# Design review: a nanobody against a NifU domain protein

The target was a nitrogen-fixing NifU domain protein from Geobacteraceae, and the sequence used may represent just one domain of it.

Target sequence: MAELFSTKIWDHARNPRNRGFLKDADVLVQAGDPDKGDALLYLLKIEAEQVLDARFLARGSATAVAASSVATELAIGKSLDEVLAIRHGAIAAALGGLPEDKMHCCQMAVSALHAAVQQYRGTAEEADTRLATGLGARG

The site lay on a group of strands and their neighbouring loops, where the target offered both hydrophobic side chains and exposed backbone. The binder was a nanobody of 113 residues.

Starting design: EVQLVESGGGVVQPGGSLRLSCVASRISVSTTGIAWYRQTPGNQRDWLATILVVFDDVYADSVKGRFTVSRDNAKNTVYLQMNSLRPEDTALYYCRDMNNGYWGQGTLVTVSS

Structure prediction before any mutation:
Amino acid sequence: MAELFSTKIWDHARNPRNRGFLKDADVLVQAGDPDKGDALLYLLKIEAEQVLDARFLARGSATAVAASSVATELAIGKSLDEVLAIRHGAIAAALGGLPEDKMHCCQMAVSALHAAVQQYRGTAEEADTRLATGLGARG
Amino acid sequence: EVQLVESGGGVVQPGGSLRLSCVASRISVSTTGIAWYRQTPGNQRDWLATILVVFDDVYADSVKGRFTVSRDNAKNTVYLQMNSLRPEDTALYYCRDMNNGYWGQGTLVTVSS
Repeated sequence: MAELFSTKIWDHARNPRNRGFLKDADVLVQAGDPDKGDALLYLLKIEAEQVLDARFLARGSATAVAASSVATELAIGKSLDEVLAIRHGAIAAALGGLPEDKMHCCQMAVSALHAAVQQYRGTAEEADTRLATGLGARG
Repeated sequence: EVQLVESGGGVVQPGGSLRLSCVASRISVSTTGIAWYRQTPGNQRDWLATILVVFDDVYADSVKGRFTVSRDNAKNTVYLQMNSLRPEDTALYYCRDMNNGYWGQGTLVTVSS
């Protein structure tokens, strides 16, 4: 039985924005498990603490593709703090709402964006700590 | 610390083949996206290919069909097999840990008669 989705969900699912590989990404994050549902790969290019570009790959449902399409649109041009402030409700609203049993796609997309920012910042902190120790390499 | 060490570079004639190796330490290639890049003097590093964990490997159009990536988890190594080499493939070749952003030191490939 076909699910009743808004025209915005169908638009983003059929015409995803920013779908594809980002060759010069600074960070990539994988989320989900294709064997148990949707799988996502988010790639961000970050410069001066802002998201310069964002792309995604997704395997799974139309709602996972649509949520990822919106998530990348919301992230591009934002500071990392602004990305951390994005909540799944913003994605759902941009899609015109989702059935409750599909809301997890928006939650997974936001979690992936937040993880990408945290991974990027954690790597930067580790590099700075290594330089500060005066012993050269850090484990 | 994360280290990536490229090897396998050398001098080869046009039409020849080389296999480059990227040996990783302190990370596992079985769970890490690893990319290959190359650089010529005065230019930016050009992305060539990325071996991914969950998704299919991705290639730049300029090398698709000539280059392939693979991994050997037991040796913690990623390979770049380069076939049908051309003089414009002459460059310093790097691997990169895409999860953490670290680069290897590079290995030089020269394609000339």

Residues are numbered sequentially along each chain, not by an antibody scheme. All structures and binding effects described here were computed, and none was measured.

At the start, the binder's CDR2 loop lay against the target's strands and reached loop residues Phe21 and Pro34. Framework residues Tyr37 and Trp47 met the target's Lys23, while Met98 in CDR3 rested on the target's Leu28.

## 1. Threonine 50 to leucine

The binder's Thr50, in CDR2, packed against the target's Phe21. Changing it to leucine was predicted to hurt binding. The mutant could not be placed on the target with confidence, so its contacts were unknown. Leucine branches farther from the backbone than threonine, and that shape may have fitted poorly beside the ring.

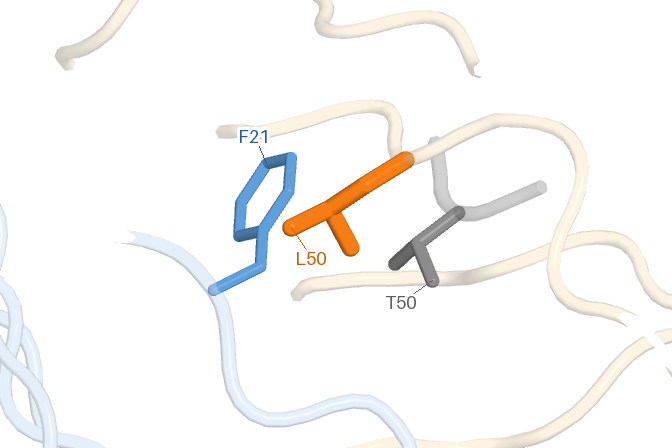
Threonine 50 to leucine beside the target's Phe21, with the old side chain in gray, the new one in orange and target residues in blue. The close-ups each come from a single predicted structure, whose polar contacts are dashed; only those that persist from model to model count as bonds in the text.

## 2. Threonine 32 to leucine

Thr32, in the binder's CDR1, had no consistent contact with the target. Predicted binding after the mutation to leucine was about the same. Leucine found no partner either, so the added hydrophobic surface probably had nothing to bury itself against.

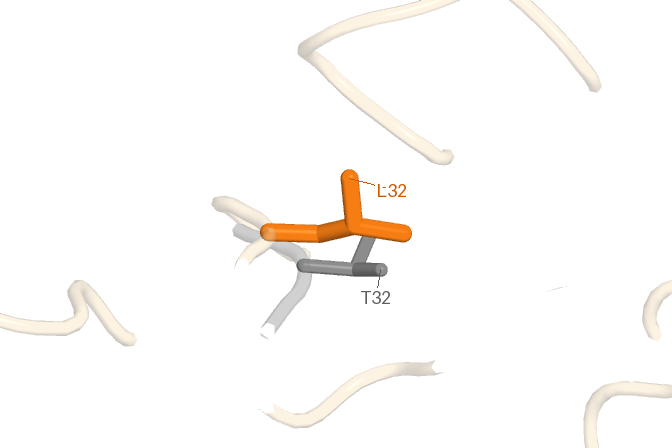
Threonine 32 to leucine, with no target residue near enough to be drawn.

## 3. Threonine 50 to isoleucine

This mutant replaced the binder's Thr50, still resting on the target's Phe21, with isoleucine. The modelled result was essentially no change in binding, and threonine stayed. Isoleucine kept the Phe21 contact. Like threonine and unlike leucine, it branches at the beta carbon, which suggested that shape mattered more here than the hydroxyl.

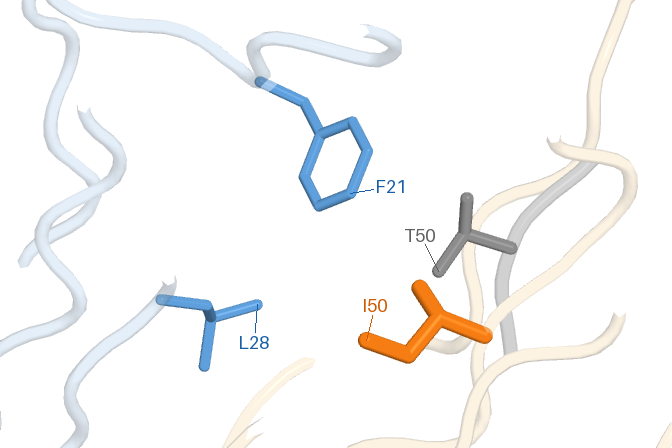
Threonine 50 to isoleucine, with the target's Phe21 and Leu28.

## 4. Phenylalanine 55 to aspartate

Phe55, in the binder's CDR2, sat against the target's strand residues Ala39, Leu40, Leu41, Leu57, Ala58 and Arg59. Carrying aspartate there, the binder formed a far weaker predicted interaction than the best design so far. No reliable pose emerged. A small, charged group is costly to bury on a mostly hydrophobic patch, and the nearby Arg59 apparently did not compensate.

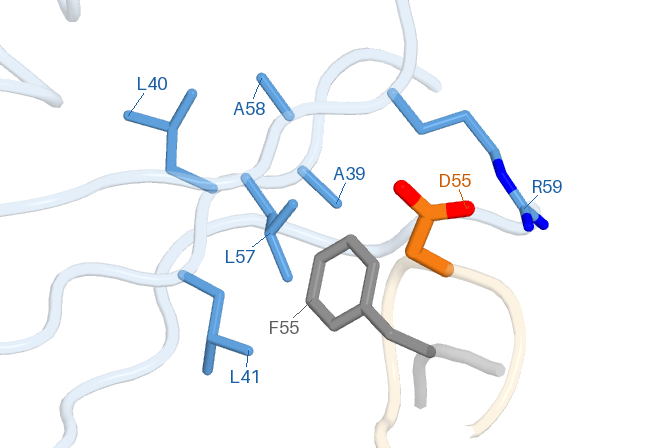
Phenylalanine 55 to aspartate, with the target's Ala39 to Leu41 and Leu57 to Arg59.

## 5. Phenylalanine 55 to isoleucine

Isoleucine next replaced the binder's Phe55 on the same patch around the target's Leu41 and Leu57. The swap left the nanobody a much weaker binder in the predictions, again without a dependable pose. Hydrophobicity alone seemed insufficient, perhaps because a short, branched chain could not cover the surface that a flat ring did.

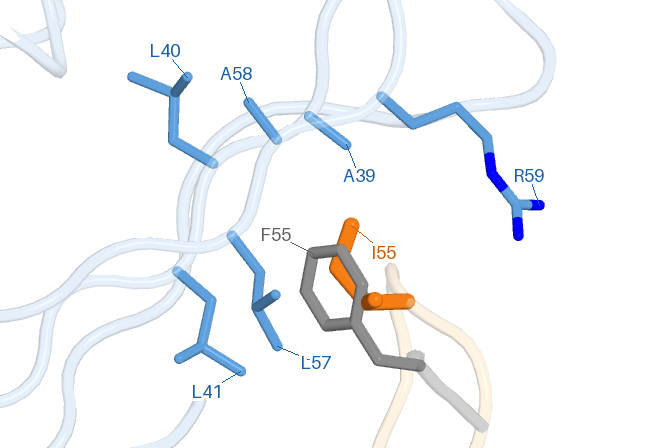
Phenylalanine 55 to isoleucine, shown against the target's Ala39 to Leu41 and Leu57 to Arg59.

## 6. Phenylalanine 55 to threonine

This mutant exchanged the binder's Phe55 ring, which bridged those target strands, for threonine. The change was predicted to hurt binding severely, and the binder's placement became uncertain. Being small and partly polar, threonine probably left much of the patch uncovered.

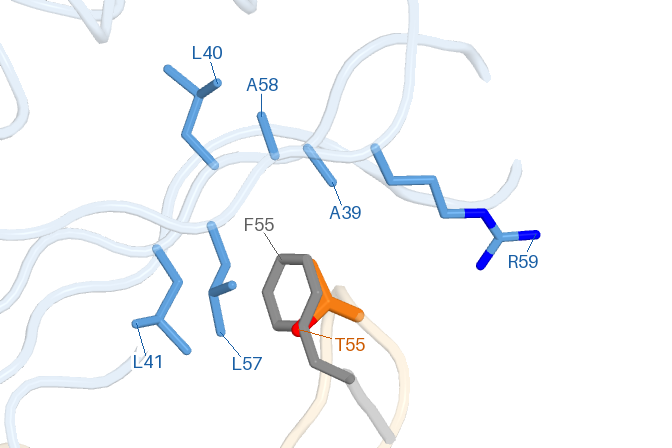
Phenylalanine 55 to threonine, near the target's Ala39 to Leu41 and Leu57 to Arg59.

## 7. Leucine 52 to phenylalanine

The binder's Leu52, also in CDR2, packed against the target's Leu41. Computed binding after the mutation to phenylalanine was reduced. With no trustworthy pose the cause remained open, though a larger, rigid ring may have crowded a space that leucine already filled.

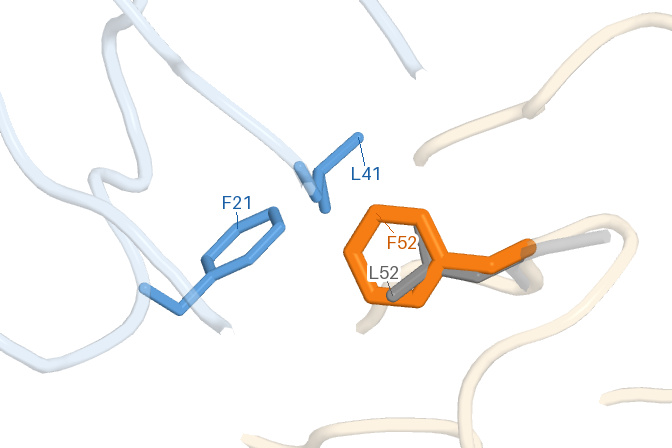
Leucine 52 to phenylalanine, with the mutant laid onto the earlier design's pose beside the target's Phe21 and Leu41.

## 8. Phenylalanine 55 to tyrosine

Tyrosine added only a hydroxyl to the binder's Phe55, the ring lying on the target's Leu41, Leu57 and their neighbours. The predicted result was a large loss of binding, with no convincing pose. The hydroxyl may have lacked room or a hydrogen-bond partner. Together, the mutants here suggested a need for a ring of phenylalanine's size with a nonpolar tip.

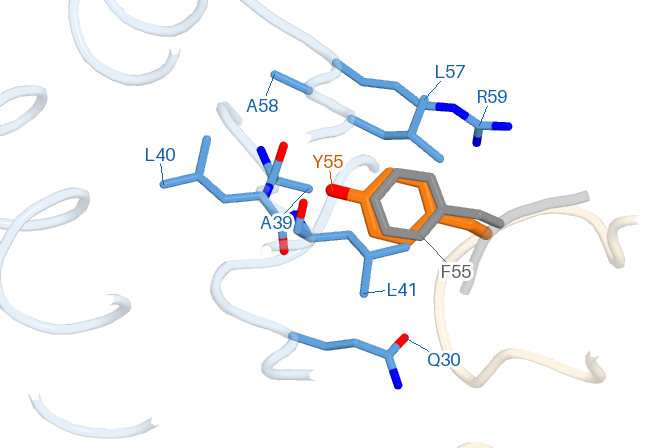
Phenylalanine 55 to tyrosine, with the target's Gln30, Ala39 to Leu41 and Leu57 to Arg59.

## 9. Glycine 101 to arginine

Gly101, in the binder's CDR3, made no lasting contact with the target. With arginine there, the modelled interaction was stronger than that of the best design so far, and the mutation was carried forward.

Arg101 hydrogen-bonded to the target's Tyr120 and packed against it and Ala124, both in a helix. The binder's Asn99 also gained contact with the target's Val27 and a hydrogen bond to the backbone of Leu28. Arginine's long stem and polar tip probably let it bridge a gap that glycine could not.

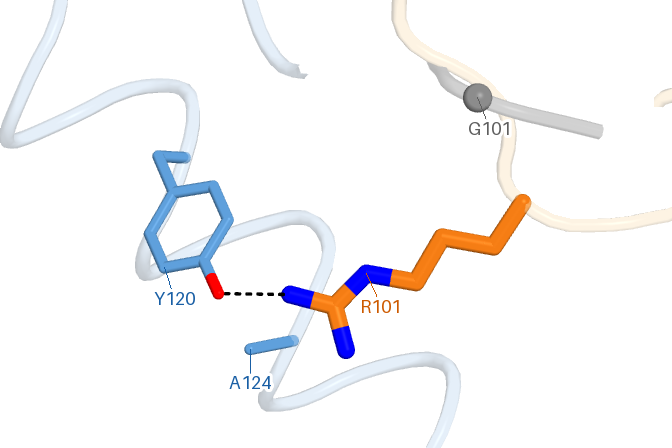
Glycine 101 to arginine, with the target's Tyr120 and Ala124.

## 10. Valine 54 to tryptophan

The binder's Val54, in CDR2, touched the target's Pro34 and hydrogen-bonded through its backbone to Arg59. Swapping in tryptophan made the nanobody a stronger predicted binder, and this became the best design so far.

Trp54 kept both interactions and spread onto the target's Gln30, Ala39, Leu40 and Leu41. The pose shifted: the binder's Phe55 gave up Ala39 and Leu40, and Asn99 left Val27. Meanwhile, the binder's Met98 gained packing on Ala25 and a backbone-to-backbone hydrogen bond with Leu28, and Arg96 bonded to the backbone of Ala25. The broad indole probably covered surface beyond valine's reach, although the rearrangement may also have contributed.

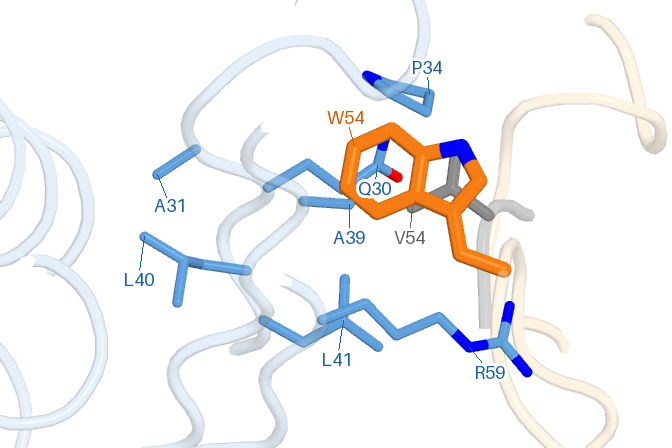
Valine 54 to tryptophan, with the target's Gln30, Ala31, Pro34, Ala39 to Leu41 and Arg59.

## 11. Valine 58 to histidine

Val58, in the binder's CDR2, lay against the target's Phe21. Changing it to histidine helped predicted binding, and the mutation was kept. His58 had the same partner, so the contacts did not explain the gain. A better fit of ring against ring was one possibility.

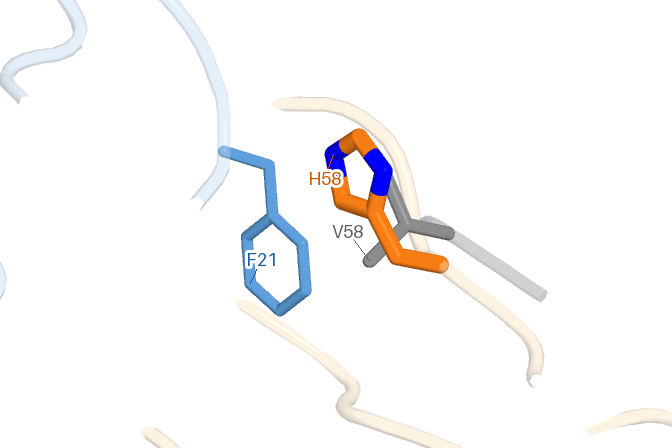
Valine 58 to histidine, beside the target's Phe21.

## 12. Arginine 96 to leucine

In the best design so far, Arg96 of the binder's CDR3 only grazed the target's Ala25 and Asp26. Binding after the mutation to leucine was predicted to be lower, so arginine stayed.

Leu96 made no regular contact. The binder's Trp47 also lost the target's Asp24, and Arg101 lost Val27. Arginine had hydrogen-bonded to the backbone of Ala25 in earlier models, so its reach and positive charge may have steadied this acidic stretch of the target.

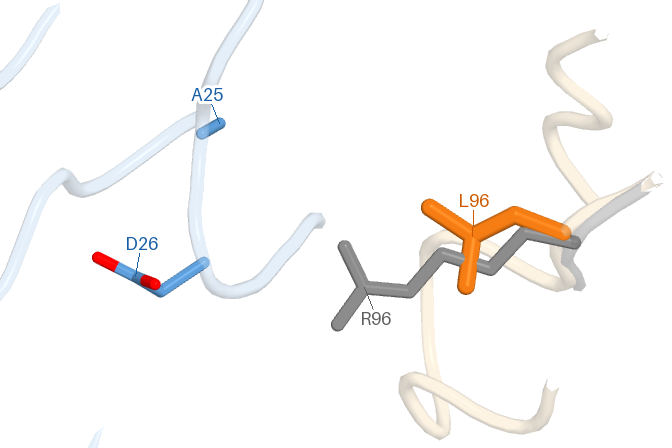
Arginine 96 to leucine, with the target's Ala25 and Asp26.

## 13. Glycine 33 to serine

Gly33, in the binder's CDR1, just brushed the target's Gln30. With serine in its place, the computed result was an improvement in binding, and the mutation joined the best design so far.

Ser33 packed against the target's Leu28. The target's Gln119 also gained a hydrogen bond from the backbone of the binder's Asn99 and packing from Arg101. A small side chain may have filled a gap and helped settle CDR3 against the helix.

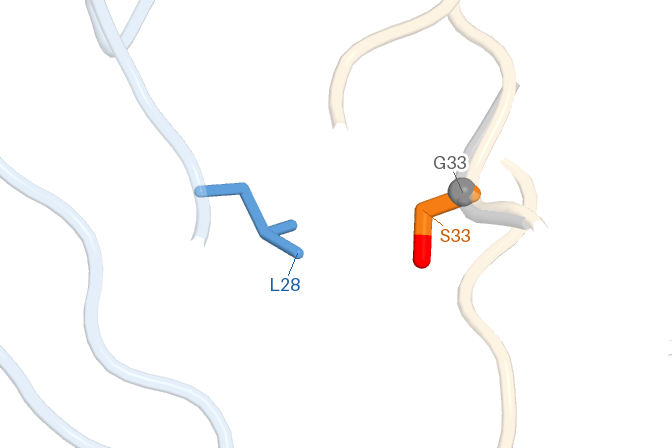
Glycine 33 to serine, beside the target's Leu28.

## 14. Tryptophan 54 to leucine

The binder's Trp54 covered the target's Gln30, Pro34 and Ala39 to Leu41. Carrying leucine instead, the binder had a far weaker predicted interaction than the best design so far, and tryptophan was retained.

Leu54 kept only Pro34 and the backbone hydrogen bond to Arg59, just as valine had. The pose moved, and the binder's Tyr37 and Met98 lost their packing on the target's Asp24 and Ala25, respectively. Both aliphatic residues therefore seemed too small to span this surface.

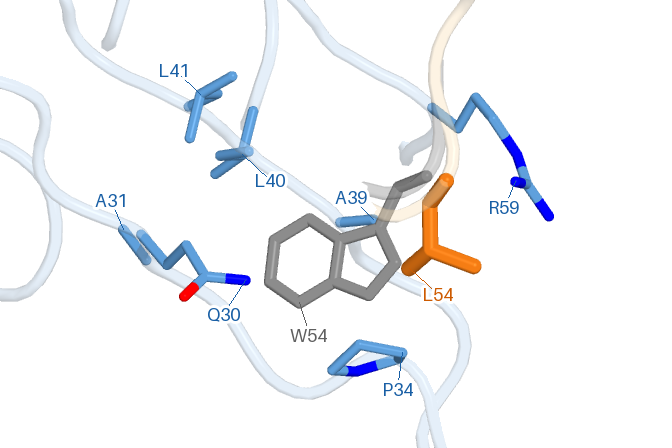
Tryptophan 54 to leucine, with the target's Gln30, Ala31, Pro34, Ala39 to Leu41 and Arg59.

## 15. Asparagine 99 to glutamine

Asn99, in the binder's CDR3, hydrogen-bonded to the target's Gln30 and, through its backbone, to Gln119. Swapping in glutamine left an about equally good binder in the predictions, and asparagine stayed.

Gln99 kept the Gln30 bond and packed on Leu28 and Gln30, while the binder's Val53 gained contact with Leu41. The backbone bond to Gln119 disappeared, so the gains and the loss may have cancelled.

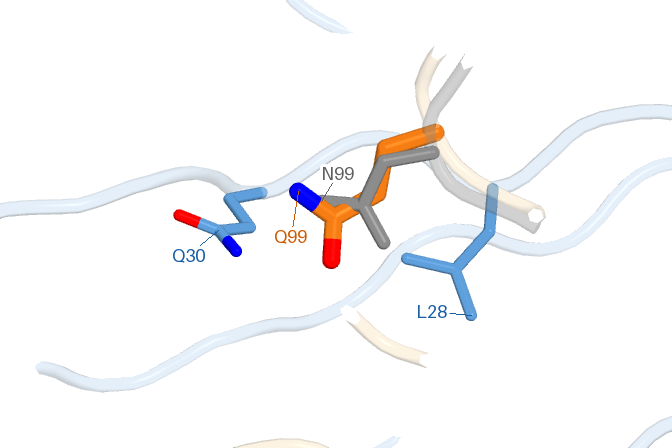
Asparagine 99 to glutamine, with the target's Leu28 and Gln30.

## 16. Threonine 31 to tyrosine

Thr31, in the binder's CDR1, had only marginal contact with the target's Gln30. The change to tyrosine was predicted to be roughly neutral for binding and was not kept. Tyr31 likewise only skimmed Gln30, and the binder's Arg101 lost its packing on Gln119. The position probably lay too near the edge for a ring to help.

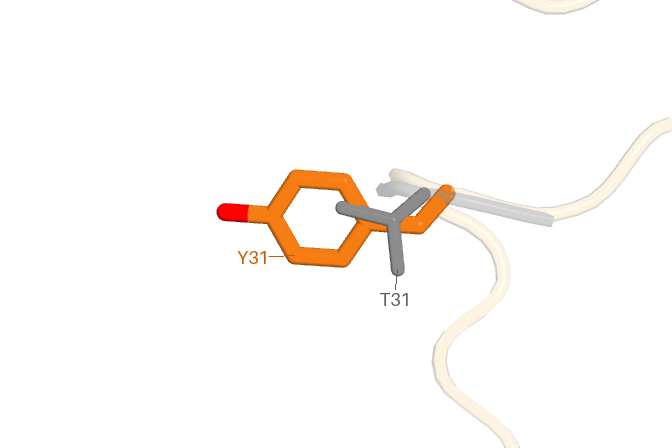
Threonine 31 to tyrosine, with no target residue close enough to be shown.

## The resulting design

The best design overall combined glycine 33 to serine, valine 54 to tryptophan, valine 58 to histidine and glycine 101 to arginine. Its predicted binding was far better than that of the starting design, and its interface was modelled with confidence.

Final design: EVQLVESGGGVVQPGGSLRLSCVASRISVSTTSIAWYRQTPGNQRDWLATILVWFDDHYADSVKGRFTVSRDNAKNTVYLQMNSLRPEDTALYYCRDMNNRYWGQGTLVTVSS

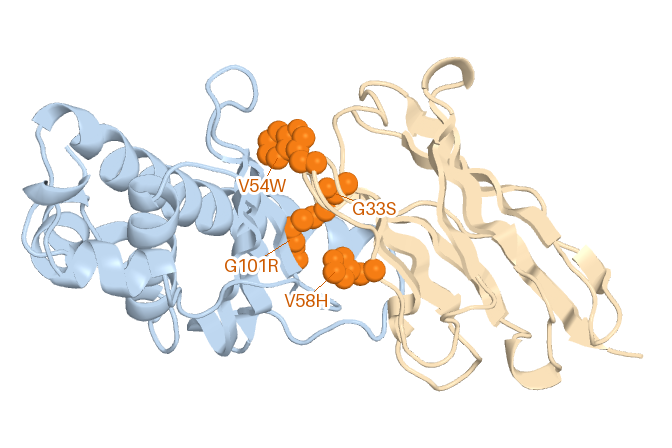
The whole final complex, with the target in pale blue, the binder in pale orange and the side chains that differ from the start as orange spheres.

## What this target wants from a binder

The predictions favored a hydrophobic core in CDR2, with phenylalanine at binder position 55 on the target's Leu41 and Leu57, and tryptophan at 54 reaching from Pro34 to Leu41. Around the target's Phe21, they favored leucine at 52, beta-branched threonine or isoleucine at 50, and histidine over valine at 58.

Beyond that core, they favored serine at 33 against the target's Leu28 and long polar side chains in CDR3. In the final model, the binder's Arg96 bonded to the backbone of Ala25 and Asp26, while Arg101 linked the Asp26 backbone to the helix at Tyr120 and Thr123. Either amide served at 99, facing the target's Gln30.

The changes to avoid, according to the predictions, were any of the tested replacements of Phe55, even tyrosine, along with smaller aliphatic residues at 54, phenylalanine at 52, and leucine at 50 or 96. Added bulk at 31 or 32 brought no computed benefit.